One leucine on a helix of the leucine-responsive regulatory protein from Alphaproteobacteria offers a binder both a greasy side chain to lean on and a backbone to hydrogen-bond with. This protein is our target, and we approach it with a 94-residue minibinder.

Target sequence: MEFSDQDIRILREVQRDSSASLAELSERCRIPQSTLWRRLNDLEAAGLVKGRVALLDPAKLHLKLVVFANVSLRDHSEQAVSEFAAVVSAHPEIMECHAVSGASDYILKIRVRDVEAYERFMTHTLLRNRHVGAVHSSFGLRELKYTTQLPI

Starting binder: MIKLKWLVSPDGDPGNPATGTLELDEKLSPDEKKALTRKEAEAFAKKEGVGVVVKFYFDPELNVIIVIIYFTFKLPSGEPAIDVNFLKIDLPSN

Modelled complex:
């Protein structure tokens, strides 16, 4: 599917501020409201807008600790991968999980309250999975950049 | 062979981390693996001037010892930092 320059302008503005009214978006995109409404509905029906969410401040919710965990599995069978993925999917503390090339198998982004909560989470959930062999964890010190905006 | 690579950046420079490797021969007994783990973690911590805590937890369902290795340090800014490593030591079947 190819997208027009107009479509890209719409998507840029929507991803910057999805709470903007149709009138505000129409002005920013320089597109009549009726045209914008139809194009945005088409783009959403095509699956380009996966959802709308609020971005919360983790520090104000006392979820100050972010951990980047490099996980190595003992076993790379389809069953081991599937069981590991199920554990990842079941636990909201795991914000991201990526299969990676290199020395470990996965990198996780984990958000918890503090070190004690991290230890408890790891020992009661991830490490109880029989296929998990080792984890090296690096604690996030400062968040220099975070964005949901795609570089379109 | 159990291998674990750990890193610390006590100077705050991610491009030049201090690294270490723990290698545990599968033929070692569980007690030998625990002792070697503590020895290597403490030696690395002493060499790098960082704090270390090694903890062992028995998980009866998996029949393993979960090993937790904390390296603790302060960055030049004075901000505390921690790296944590986990591995499992298999225990023989009864």
């Amino acid at each position: 599917m190819e997208f027009s320059d107009q479509d890209i302008r719409i998507l840029r503005e929507v991803q910057r501020d999805s709470s903007a009214s149709l009138a505000e978006l129409s002005e920013r995109c320089r597109i009549p409201q009726s045209t914008l409404w139809r194009r945005l509905n088409d783009l959403e029906a095509a699956g380009l807008v996966k959802g709308r969410v609020a971005l919360l401040d983790p520090a104000k919710l006392h979820l100050k600790l972010v951990v980047f965990a490099n996980v190595s599995l003992r076993d790379h069978s389809e069953q081991a991968v599937s069981e590991f993925a199920a554990v990842v999917s079941a636990h909201p503390e795991i914000m991201e999980c990526h299969a990676v090339s290199g020395a470990s198998d996965y990198i996780l982004k984990i958000r918890v309250r503090d070190v004690e909560a991290y230890e408890r989470f790891m020992t009661h959930t991830l490490l109880r999975n029989r296929h998990v062999g080792a984890v090296h964890s690096s604690f996030g010190l400062r968040e220099l950049k975070y964005t949901t905006q795609l570089p379109i | 062979m159990i291998k674990l690579k750990w890193l610390v950046s006590p100077d705050g420079d991610p491009g030049n981390p201090a690294t270490g490797t723990l290698e545990l021969d599968e033929k070692l007994s569980p007690d030998e693996k625990k002792a070697l783990t503590r020895k290597e973690a403490e030696a690395f911590a002493k060499k790098e001037g960082v704090g270390v805590v090694v903890k062992f937890y028995f998980d009866p369902e998996l029949n393993v010892i979960i090993v937790i290795i904390y390296f603790t340090f302060k960055l030049p800014s004075g901000e505390p930092a921690i790296d944590v490593n986990f591995l499992k030591i298999d225990l023989p079947s009864n």

That leucine is the target's L127. The binder's fifth strand pairs with the target strand around V135 and S137, while its third and fourth strands face the helical stretch from V115 to R128. All structures and outcomes here are computed predictions, with nothing measured at the bench. Each variant is built on, and compared with, the best design so far, called the reference.

## Position 66

What does I66->P do in the binder's fourth strand?

Result: The modelled interface deteriorates sharply. I66 rests against target L127, whereas the variant has no reliable predicted placement. Proline lacks a backbone NH and suits strands poorly, so it probably disturbs the sheet as well as the packing.

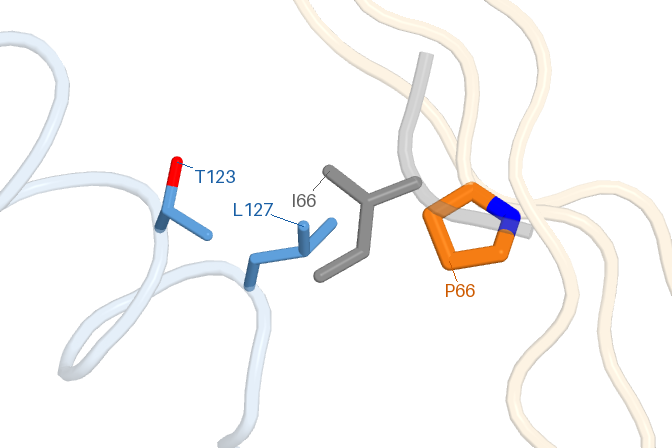
I66->P beside target T123 and L127, with the old side chain gray, the new one orange and target residues blue. The close-ups each come from a single predicted structure, whose polar contacts are dashed; the discussion ignores those that don't recur across predictions.

## Positions 19, 40 and 61

How do the conservative mutations T19->S/E40->Q/E61->D fare?

Result: The modelled interface holds steady, and the reference stays. Binder positions 19 and 40 have no lasting contact with the target before or after. At loop position 61, aspartate retains the negative charge and the salt bridge to target R128.

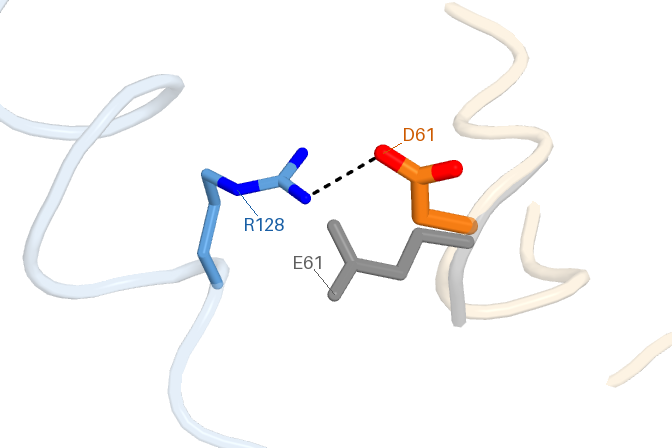
E61->D with target R128.

## Position 4

What follows from L4->F in the first strand?

Result: The modelled interface improves, and F4 is carried forward. L4 only grazes target A134 and V135, and F4 has no stable contact, so local contacts do not explain the gain. Elsewhere, binder K55, Y57 and L62 gain packing against target E119, T123 and R130 respectively, while binder L75 leaves target L141. The binder may be settling a little differently.

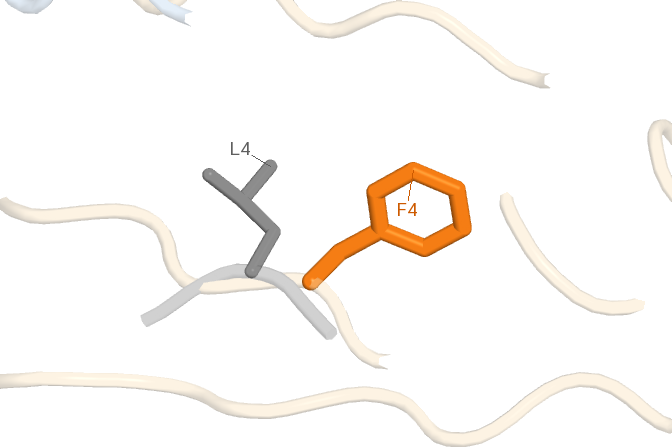
L4->F, with the old binder laid onto the new pose and no target residue near enough to draw.

## Positions 82, 83 and 88

How does the fifth strand respond to I82->M/D83->Y/K88->W?

Result: The modelled interface deteriorates severely, leaving no trustworthy pose. In the reference, I82 pairs with target F139, D83 hydrogen-bonds to target S138, and K88 bonds to the target backbone at L127, N129 and V132. Tryptophan seems unlikely to replace that lysine's bonds, but this variant cannot assign the blame.

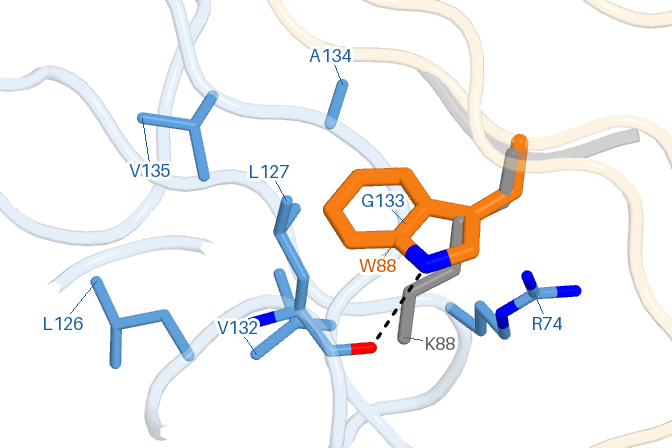
K88->W among target R74, L126, L127, V132, G133, A134 and V135.

## Position 57

What does a larger ring, Y57->W, do in the third strand?

Result: Little changes in the modelled interface, so Y57 stays. Tyrosine lies against target T123 and tryptophan against neighbouring H124, apparently an even trade.

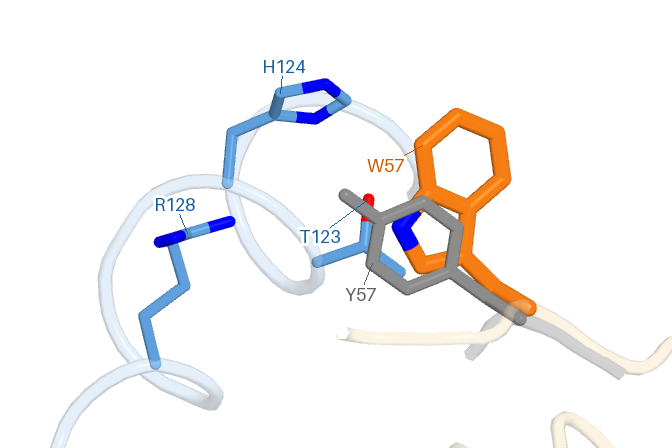
Y57->W near target T123, H124 and R128.

## Position 86

What happens with F86->Q in the fifth strand?

Result: The modelled interface deteriorates. F86 nestles among target Y118, M122, L127 and V135. Glutamine keeps the backbone bond to V135, still touches L127 and V135, and hydrogen-bonds to Y118, but no longer packs against Y118 or M122. Binder I82 also loses its backbone bond to target F139. A polar amide seems a poor exchange for a nonpolar side chain in this largely hydrophobic pocket.

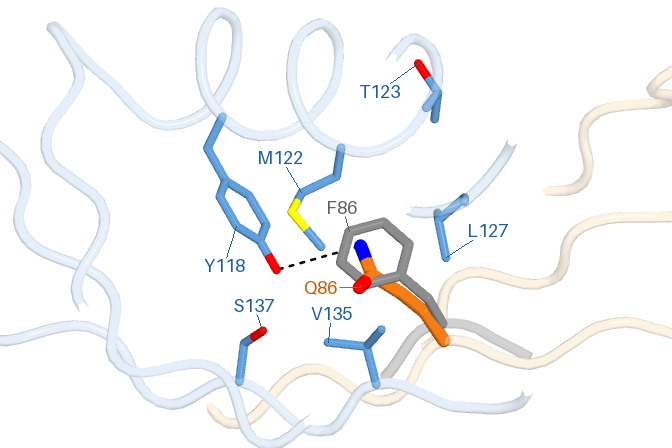
F86->Q among target Y118, M122, T123, L127, V135 and S137.

## Position 88

And K88->Q, further along that strand?

Result: Here the modelled interface deteriorates greatly. K88 lies against target R74 and donates hydrogen bonds to the backbone of L127, N129 and V132. Glutamine bonds to R74 but keeps only L127 among those backbone partners, and binder D83 loses its bond to target S138. Lysine's long reach and positive tip probably suit the carbonyls exposed where the target helix ends.

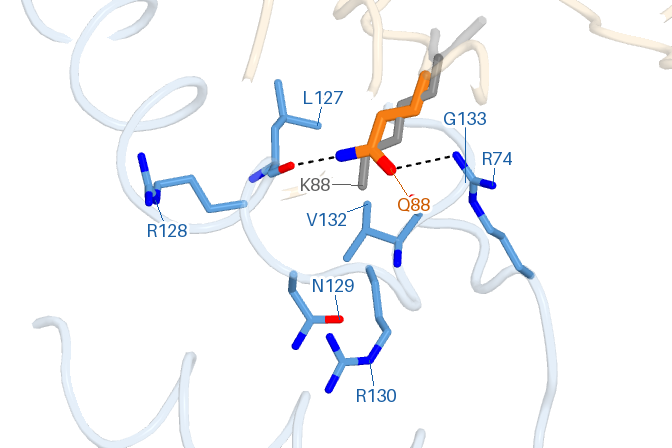
K88->Q with target R74, L127, R128, N129, R130, V132 and G133.

## Position 83

Does one extra methylene, D83->E, matter?

Result: The modelled interface improves, making this variant the reference. D83 hydrogen-bonds to target S138, whereas E83 bonds to target H136, and binder N85 gives up its own bond to that histidine. The longer acid may reach a more favorable partner along the target strand.

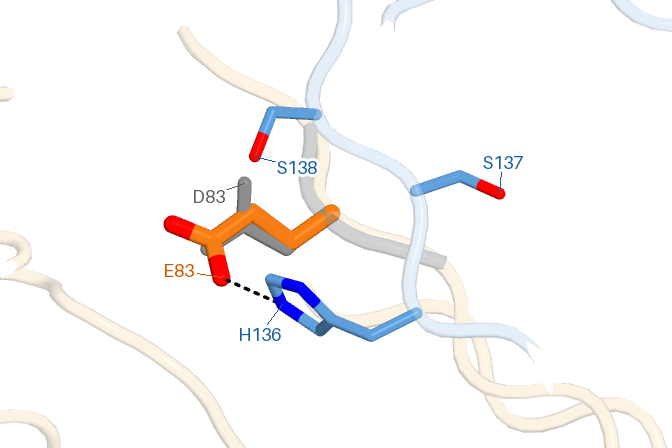
D83->E opposite target H136, S137 and S138.

## Positions 70, 86 and 90

What should we expect from Y70->F/F86->R/D90->K?

Result: The modelled interface deteriorates drastically, and the binder cannot be placed with confidence. The mutations remove the hydroxyl available to target E119, put a charge where F86 meets the hydrophobic pocket, and reverse the charge paired with target R74. Each could hurt, and their shares cannot be separated.

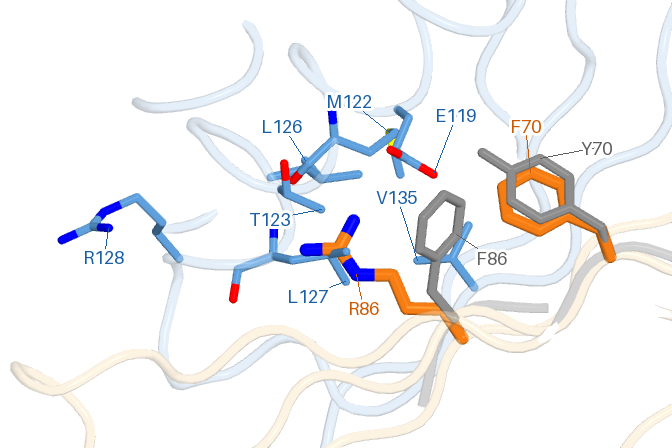
F86->R and Y70->F, with the variant laid onto the earlier design's pose, near target E119, M122, L127 and V135.

## Position 57 again

With E83 in the binder, what does Y57->W do?

Result: Again the modelled interface is essentially unchanged, and the reference stands. Y57 now touches target E119 and T123 and hydrogen-bonds to E119. Tryptophan keeps T123 and exchanges E119 for H124, which seems to balance out.

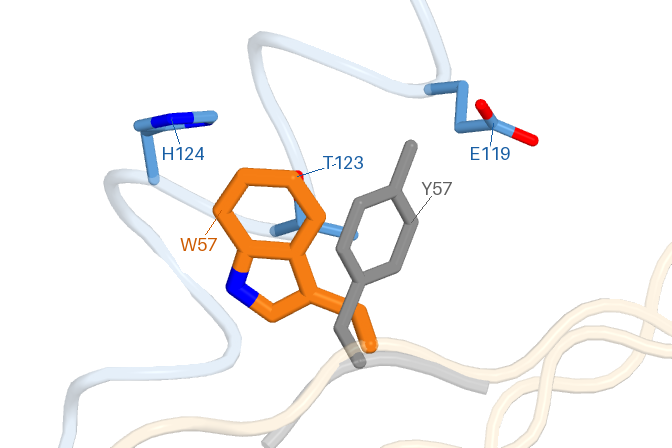
Y57->W with target E119, T123 and H124.

## Positions 57, 82 and 84

Where does Y57->Q/I82->M/V84->A take us?

Result: The modelled interface improves, and all three mutations enter the reference. Q57 keeps target T123 but releases E119, against which binder Y70 now packs. M82 touches target V115 as well as F139, while A84 preserves valine's backbone bond to S137 and its contact with F139. The salt bridges from binder D59 and E61 to target R128 disappear. Methionine's longer reach may help, although no mutation is tested alone.

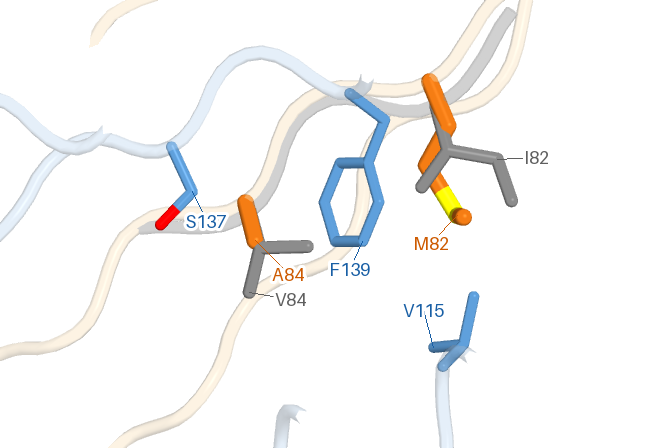
V84->A and I82->M beside target V115, S137 and F139.

## Position 7

What does a positive charge, L7->R, do in the first strand?

Result: The modelled interface stays level, and L7 is retained. Both side chains lean on target H136, arginine perhaps using its hydrocarbon stem as leucine would.

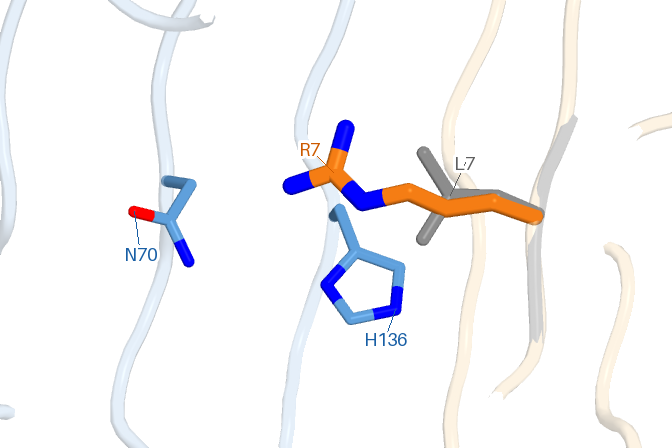
L7->R near target N70 and H136.

## A ring at position 7

How does L7->Y compare?

Result: There is no real change in the modelled interface or any in the reference. Tyrosine takes over leucine's contact with target H136, but its ring finds no additional partner.

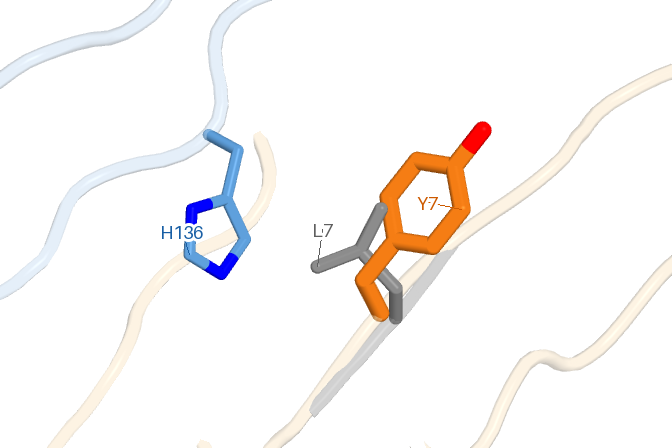
L7->Y against target H136.

## Position 62

What if a loop residue turns polar, through L62->Q?

Result: The modelled interface is much the same, so L62 remains. Leucine contacts target R128 and R130. Glutamine keeps R128, drops R130 and hydrogen-bonds to the backbone of L127 and R128, plausibly offsetting the lost packing.

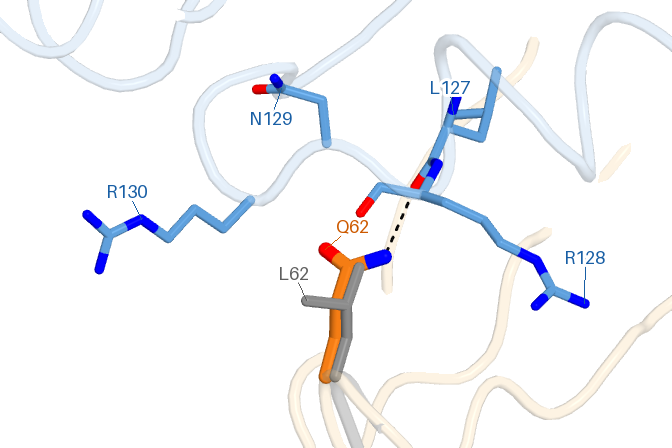
L62->Q beside target L127, R128, N129 and R130.

## Position 86 again

How does the target's pocket receive F86->M?

Result: The modelled interface holds its ground, and the reference keeps F86. Methionine reproduces the contacts with target Y118, M122, L127 and V135, including the backbone bond, though binder K55 stops packing against target E119. Set beside glutamine, this suggests that nonpolar bulk matters more here than aromaticity.

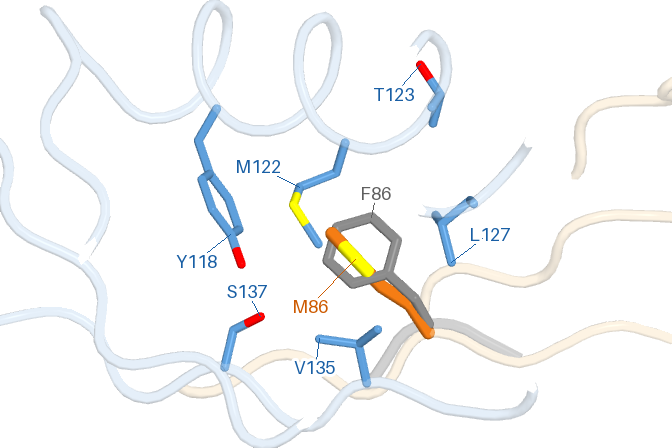
F86->M among target Y118, M122, T123, L127, V135 and S137.

## Histidine at position 7

What comes of L7->H?

Result: The modelled interface neither improves nor deteriorates appreciably, and L7 stays. Histidine sits against target H136, as leucine, arginine and tyrosine do, so this contact appears undemanding about chemistry.

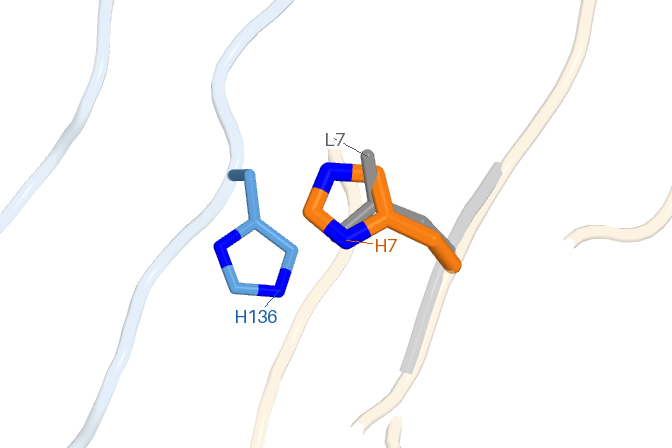
L7->H with target H136.

## Positions 13, 82 and 83

What happens with D13->N/M82->I/E83->D, which includes two returns to starting residues?

Result: The modelled interface deteriorates, so the reference stands. Binder loop position 13 has no stable target contact either way. I82 gains a backbone bond to target F139 but loses V115. D83 only brushes target S137 and S138, leaving H136 to bond with binder N85. The loss agrees with the earlier advantage of E83 alone, while the share of position 82 remains uncertain.

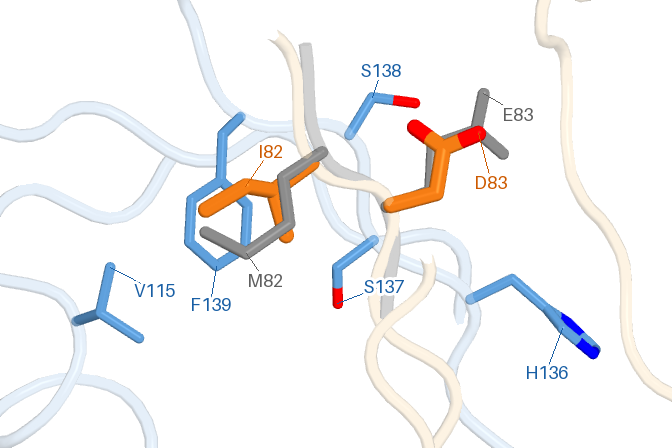
M82->I and E83->D with target V115, H136, S137, S138 and F139.

## What this target wants

The best design overall carries L4->F/Y57->Q/I82->M/D83->E/V84->A, and its modelled interface is confidently predicted and greatly improved over the start.

Final binder: MIKFKWLVSPDGDPGNPATGTLELDEKLSPDEKKALTRKEAEAFAKKEGVGVVVKFQFDPELNVIIVIIYFTFKLPSGEPAMEANFLKIDLPSN

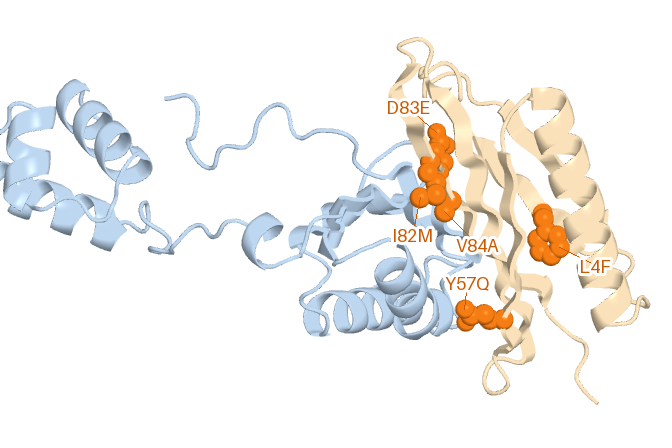
The whole final complex, target pale blue and binder pale orange, with side chains that differ from the start as orange spheres.

The predictions favor a binder strand that pairs with the target backbone at V135 and S137 and presents the main anchoring side chains. Binder position 88 calls for lysine, bonding to the target backbone at L127, N129 and V132. Position 86 calls for a sizeable nonpolar residue, phenylalanine or methionine, among target Y118, M122, L127 and V135. At position 83, glutamate reaching target H136 is preferred to aspartate.

Binder M82, A84 and Q57 are favored as a group, and F4 for reasons the contacts leave open. The best design also keeps binder I66 against target L127, binder K55 and Y70 at target E119, and salt bridges from binder E79 and D90 to target R142 and R74, though most of these go untested alone. Binder positions 7, 57, 61 and 62 tolerate the substitutions tried, and salt bridges to target R128 appear dispensable.

The predictions argue against proline in the strand at binder position 66, a polar side chain at 86, shortening the acid at 83, and giving up the lysine at 88.